The target was an SH3 domain-containing protein from unclassified Candidatus Bathyarchaeota.

Target sequence, possibly one domain of the protein: MKRQRYRVVKEHRASFPYAMLASEGDEVTVGREDPEMPGWYWCKDGRGIEMWVPSTHLAIDGKKGKFTQDYNSTELDAAVGETVQRLGESLGWIECLNGQWRYGWIPLPKLEHLD

Starting nanobody, numbered sequentially along the chain: QVQLVETGGGLVQAGGSLRLSCAASGNIDSIDIMGWFRQAPGKQRELVAAIFPNRFPIYADSVKGRFTISRDNTKGSVYLQMNSLKPEDTAVYYCAALVIDDDDDTYEYWGRGTQVTVSS

All structures and binding effects described here were predicted by computation, not measured in a laboratory.

## Trial 1

The way I see it, Asn54Ser/Thr106Arg was a predicted gain for binding. Binder position 54, in CDR2, made no steady contact either way. In CDR3, Thr106 had also been free, but arginine hydrogen-bonded to the target's Gln100 backbone and lay against its Arg102, despite their like charge. That longer reach probably helped, outweighing some lost framework contacts. This variant became the working design.

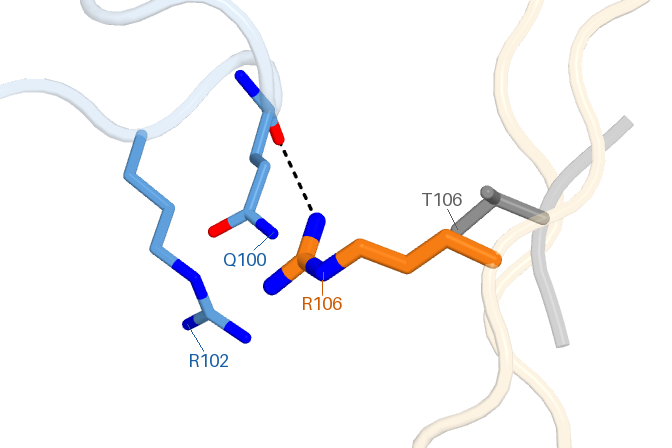
Thr106Arg near Gln100 and Arg102, with the old side chain gray, the new one orange and target residues blue. In every panel, a dashed line is a polar contact in that particular model; the discussion ignores those that don't recur across predictions.

## Trial 2

The verdict on Pro57Ile/Arg106Leu was sharply reduced predicted binding. In CDR2, isoleucine lost proline's faint contact with target Asp70. Leu106 rested against target Gln100, but its hydrocarbon side chain could not supply arginine's hydrogen bond. Elsewhere, binder Phe56 left target Asp70 and Tyr71, and binder Glu108 lost its hydrogen bond to target Trp101.

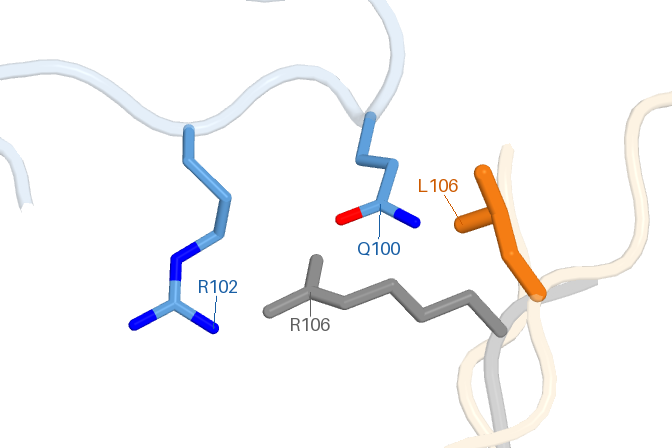
Arg106Leu near target Gln100 and Arg102.

## Trial 3

With Asp104Ser/Glu108Trp, both in CDR3, predicted binding went down steeply. Position 104 stayed out of contact. Glu108 had both leaned on and hydrogen-bonded to target Trp101, whereas tryptophan kept only the packing. Framework hydrogen bonds to target Arg5 and Gln85 also disappeared. I suspect that added aromatic surface was a poor exchange for an acceptor suited to the indole NH.

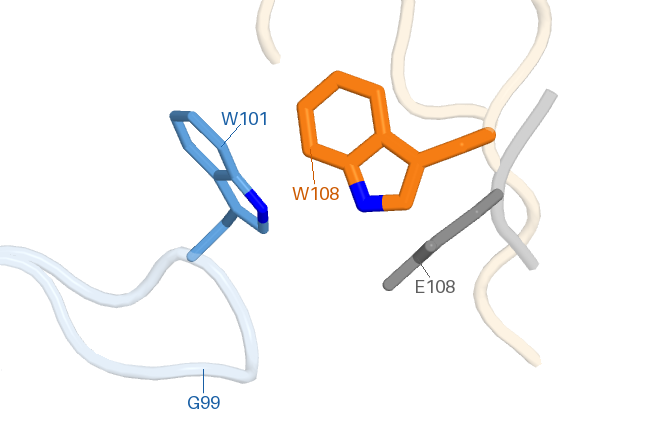
Glu108Trp near target Gly99 and Trp101.

## Trial 4

Ser54Tyr/Ala97Leu made predicted binding deteriorate greatly against the working design. Tyr54 reached target Leu21, where serine had made no steady contact, while CDR3 position 97 only grazed target Trp101 before and after. These contacts did not explain the loss, though the extra bulk at either site may have been hard to accommodate.

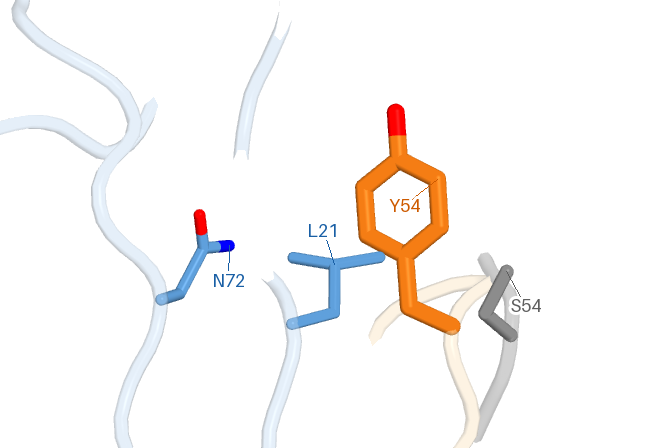
Ser54Tyr near target Leu21 and Asn72.

## Trial 5

As a variant of the working design, Ile33Thr/Phe56Met was a much weaker predicted binder. In CDR1, threonine retained isoleucine's contact with target Trp101, with less nonpolar surface to offer. In CDR2, Phe56 had spanned target Asp70, Tyr71, Asn72 and Tyr103; methionine kept only Asp70, and binder Phe52 lost Tyr103 too. A flexible chain apparently could not stand in for the flat ring.

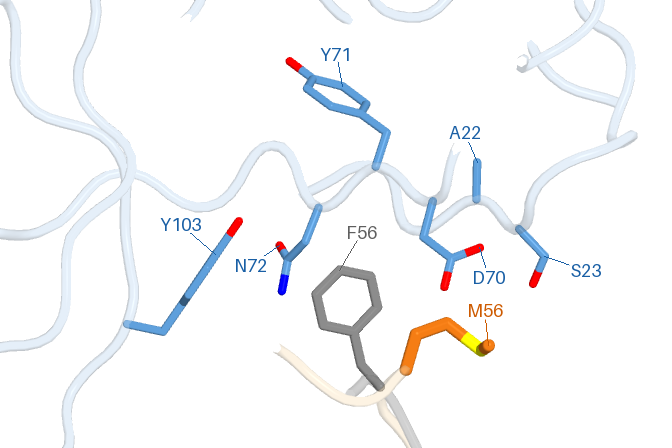
Phe56Met near target Asp70, Tyr71, Asn72 and Tyr103.

## Trial 6

To my eye, Ser30Asn/Arg106Thr was a loss for predicted binding. CDR1 position 30 stayed clear of the target. Restoring Thr106 removed the contacts with target Gln100 and Arg102, and the salt bridge from binder Lys64 to target Glu95 also went. This supported the idea that arginine had mattered in the first trial.

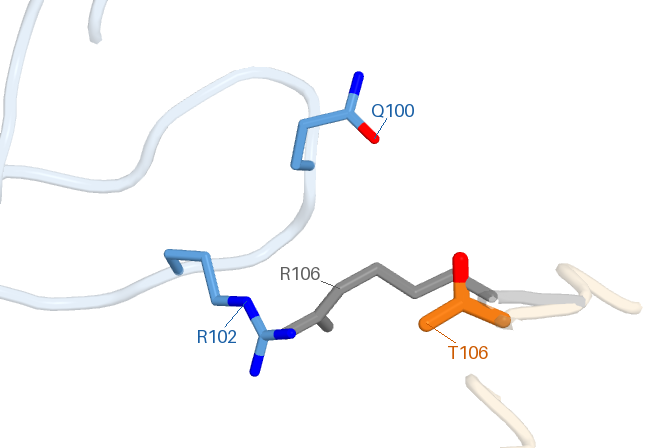
Arg106Thr near target Gln100 and Arg102.

## Trial 7

The computed verdict on Phe52Asp/Leu98Phe was greatly reduced binding. Phe52, in CDR2, had rested against target Tyr103, and Leu98, in CDR3, against target Trp101. The variant could not be placed reliably, so its contacts were unknown. Putting a charge in place of a ring, or crowding the tryptophan, could each have been responsible.

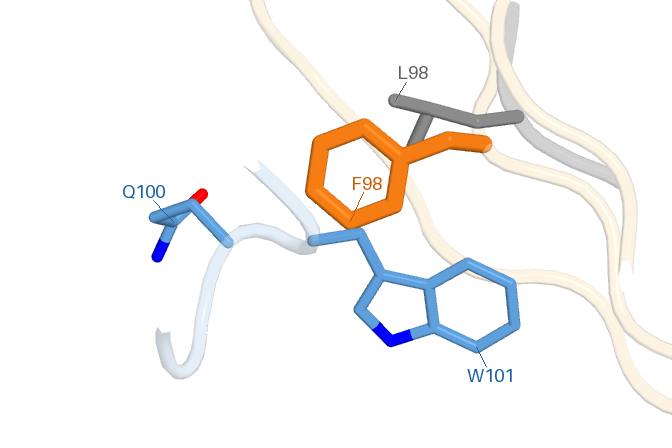
Leu98Phe near target Gln100 and Trp101.

## Trial 8

What happened to predicted binding with Asp104Gly/Arg106Ser was that it went down. Binder position 104 again made no steady contact. Ser106 lost arginine's hold on target Gln100 and Arg102. Like threonine, serine can donate a hydrogen bond, but it was presumably too short to reach that backbone.

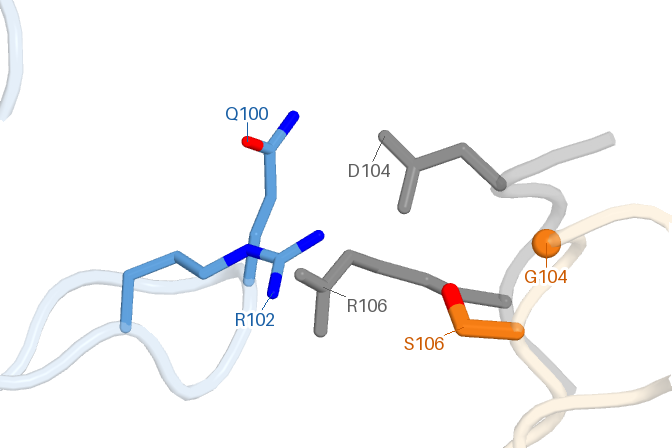
Arg106Ser and Asp104Gly, with target Gln100 and Arg102.

## Trial 9

Under Ser54Ile/Leu98Tyr, modelled binding deteriorated badly relative to the working design. Ser54 had been free of the target and Leu98 had lain against target Trp101; afterwards no trustworthy binding arrangement emerged. Both aromatics tried at 98 had now accompanied this result, suggesting limited room, although Ile54 could have contributed here.

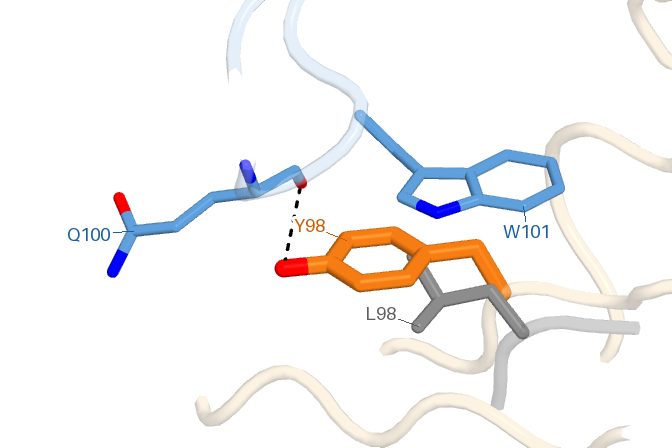
Leu98Tyr near target Gln100 and Trp101.

## Trial 10

Set beside the working design, Phe52Tyr/Tyr59Val was a weaker predicted binder. The packing of Phe52 against target Tyr103 dwindled to a graze with tyrosine. Position 59, also in CDR2, only brushed target Leu87 either way, and binder Gln44 regained packing with target Arg5. The added hydroxyl may have displaced ring 52, or valine may have supported the loop less well.

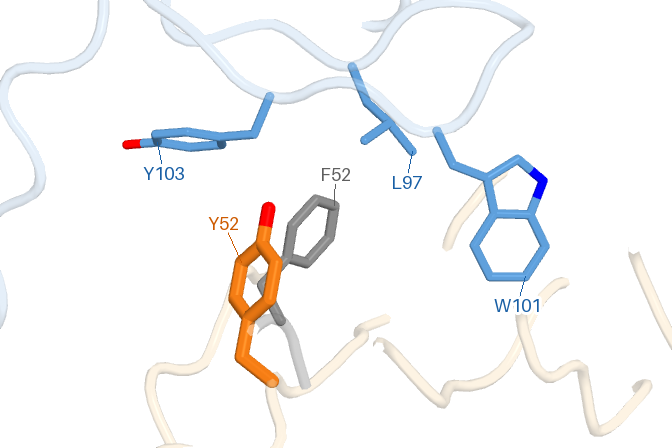
Phe52Tyr near target Leu97, Trp101 and Tyr103.

## Trial 11

As I read it, Asp29Ser/Ser54Asp was a gain for predicted binding. CDR1 position 29 made no steady contact in either form, and Asp54 merely brushed target Leu21, which serine had not. Binder Phe56 actually lost target Asp70 and Tyr71, so the contacts offered no clear explanation. Both replacements were carried into the working design.

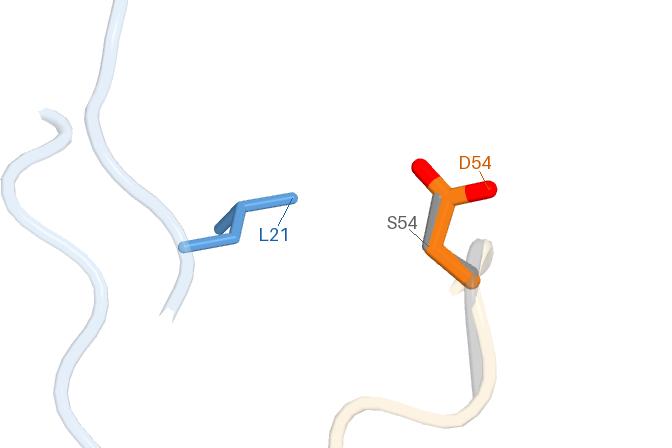
Ser54Asp near target Leu21.

## Trial 12

For Phe52Gln/Phe56Leu, the verdict was heavily reduced predicted binding. In the updated working design, Phe52 met target Leu97, Trp101 and Tyr103, while Phe56 met Asn72 and Tyr103. Gln52 held no steady contact, Leu56 shifted to target Ala22 and Asp70, and binder Ile58 lost target Leu87. Removing both rings from around Tyr103 was the likely cost.

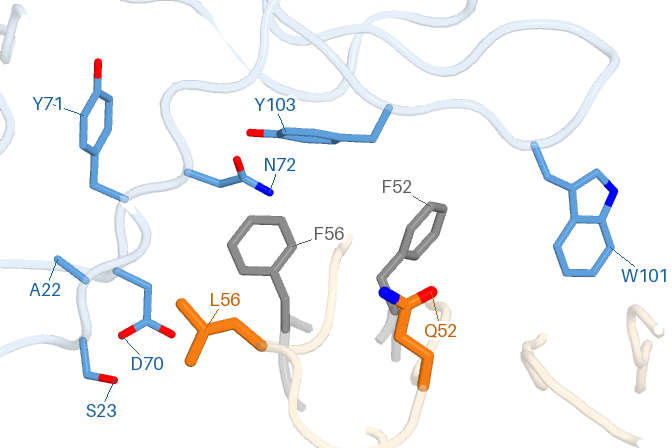
Phe56Leu and Phe52Gln near target residues including Ala22, Asp70, Asn72, Trp101 and Tyr103.

## Trial 13

With Phe52Asn/Tyr59Glu, expected binding fell a long way. The replacements removed the ring that met target Leu97, Trp101 and Tyr103 and put a charge where tyrosine had skimmed target Leu87. The resulting complex was too uncertain to read. As with aspartate and glutamine, a polar residue at 52 seemed ill suited to that hydrophobic patch.

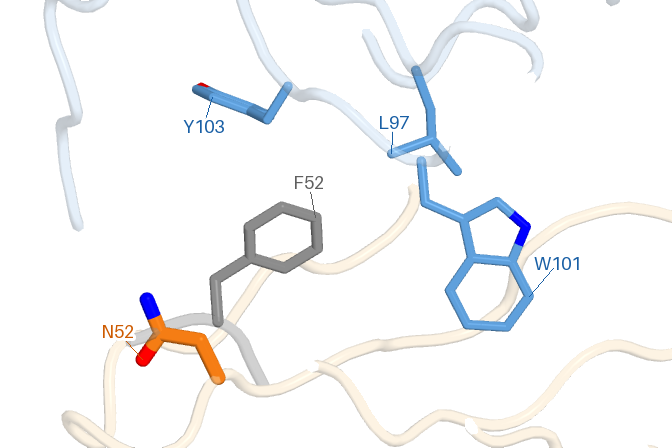
Phe52Asn near target Leu97, Trp101 and Tyr103.

## Trial 14

Asp32Asn/Pro57Lys improved predicted binding over the working design, and both were kept. CDR1 position 32 remained out of contact, and Lys57 gave up proline's slight touch on target Asp70 without forming a steady salt bridge. Binder Ile58 gained target Leu97, while Phe52 lost Leu97 and Trp101, and Arg106 no longer lay against target Arg102. The added positive charge or a resettled CDR2 might have helped, but the contacts left the cause open.

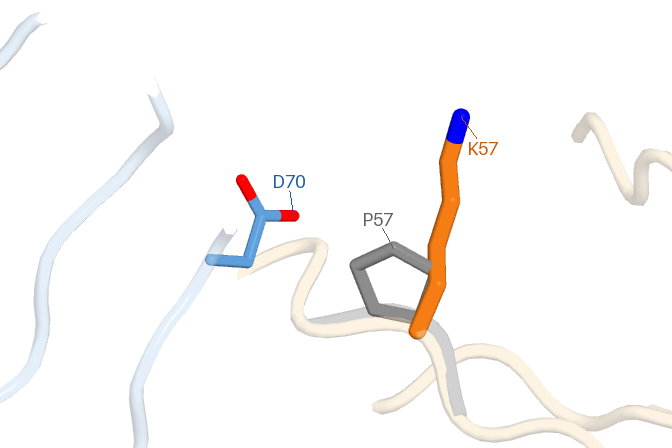
Pro57Lys near target Asp70.

## Trial 15

As a variant of the working design, Arg55Gly/Val99Ile was predicted to bind about equally well. Neither position 55 in CDR2 nor 99 in CDR3 made a steady contact before or after, which probably explained the tolerance. The pair was not carried forward.

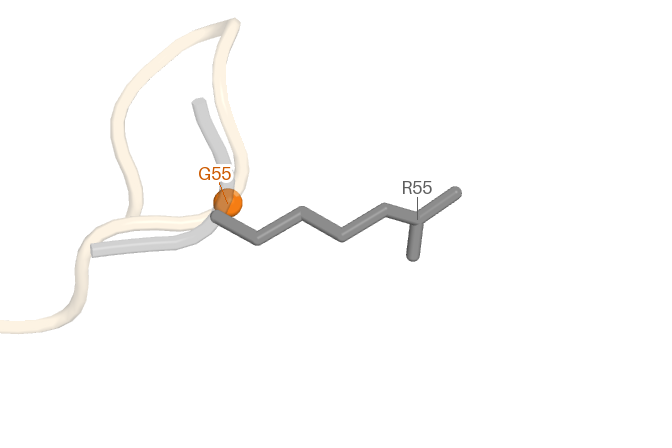
Arg55Gly, with no target residue close enough to be drawn.

## Trial 16

In my view, Tyr59Phe/Leu98Gln was a predicted loss for binding. Position 59 still only grazed target Leu87. Gln98 kept leucine's contact with target Trp101 and added a hydrogen bond to the Gln100 backbone, but binder Arg106 lost its own bond to that backbone and settled against target Arg102. Binder Asp61 also lost its packing with Leu87. Glutamine seemed to have traded one hydrogen bond for another while making the tryptophan's surroundings more polar.

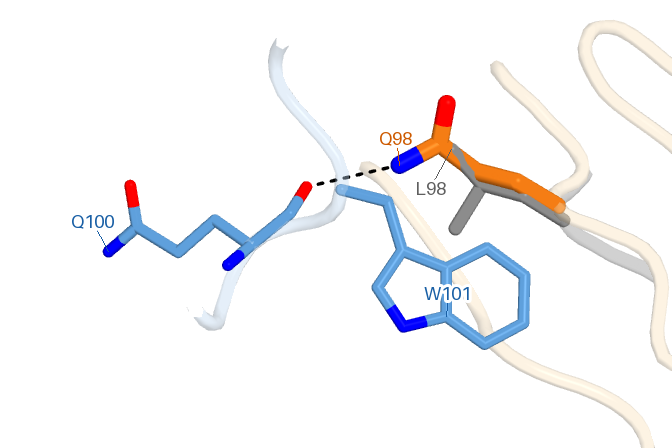
Leu98Gln near target Gln100 and Trp101.

## Trial 17

The verdict on Phe56Leu/Leu98Lys was much poorer predicted binding. Phe56 had contacted target Asn72 and Tyr103, and Leu98 target Trp101, but the variant had no dependable placement on the target. Losing the ring and bringing a charge into the packing around the tryptophan were both plausible causes.

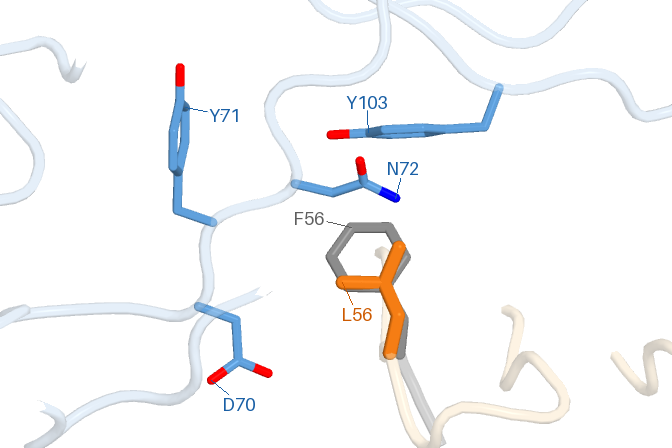
Phe56Leu near target Asp70, Tyr71, Asn72 and Tyr103.

## Trial 18

What happened with Tyr59Gly/Arg106Leu was that predicted binding dropped sharply. Gly59, like tyrosine, scarcely met target Leu87. Leu106 again exchanged the hydrogen bond to the target's Gln100 backbone for simple packing, although this also removed the like charge near target Arg102. The lost bond probably mattered, and glycine may also have loosened CDR2.

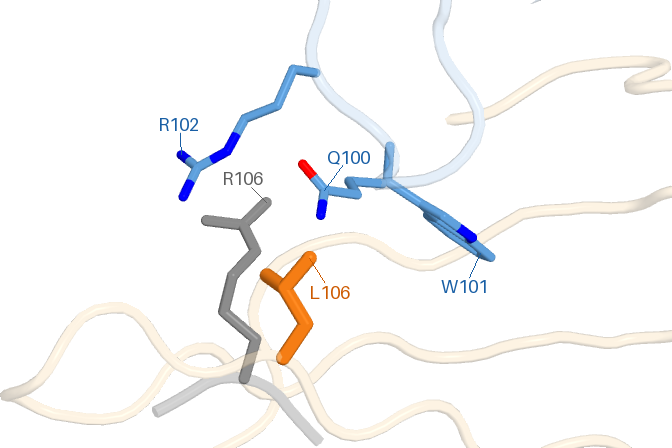
Arg106Leu near target Gln100, Trp101 and Arg102.

## The design and its target

The best design overall came from trial 14 and carried Asp29Ser/Asp32Asn/Asn54Asp/Pro57Lys/Thr106Arg. It was predicted to bind far better than the starting nanobody, with a confidently modelled interface.

Final sequence: QVQLVETGGGLVQAGGSLRLSCAASGNISSINIMGWFRQAPGKQRELVAAIFPDRFKIYADSVKGRFTISRDNTKGSVYLQMNSLKPEDTAVYYCAALVIDDDDDRYEYWGRGTQVTVSS

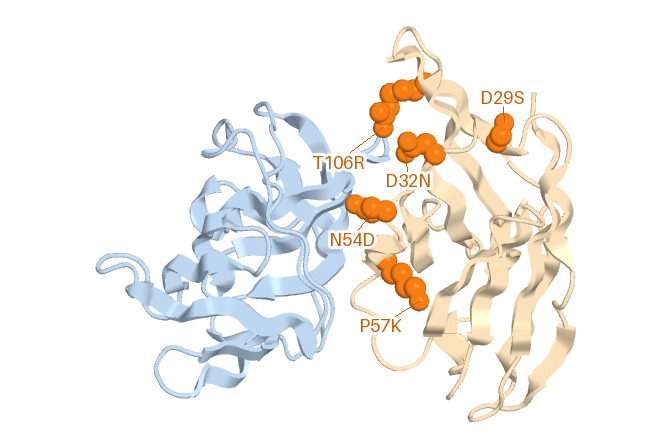
The final complex, with the target pale blue, the binder pale orange and side chains that differ from the start as orange spheres.

The predictions favored a largely nonpolar enclosure for target Trp101, built from binder Ile33, Phe37, Ala96, Leu98 and Trp110, with Glu108 supplying a hydrogen bond. Around target Tyr103 they favored phenylalanine at binder positions 52 and 56, alongside Ile58, which also met target Leu87 and Leu97. At binder position 106 they preferred arginine, a long donor able to reach the target's Gln100 backbone even beside Arg102.

The framework, never varied here, carried much of the polar interface. Binder Gln44 hydrogen-bonded to target Arg5, and the backbone of binder Leu47 to target Gln85. Binder Asp61 formed salt bridges with target Lys2 and Arg86, while binder Lys64 engaged target Glu95 and the Leu87 backbone.

Since every trial paired two replacements, individual preferences remained inferences. On that footing, the predictions argued against polar residues at binder position 52, losing the ring at 56, aromatic or polar residues at 98, short or nonpolar ones at 106, and tryptophan at 108. Bulky hydrophobics at 54 and replacements of Tyr59 also appeared only in variants predicted to bind less well.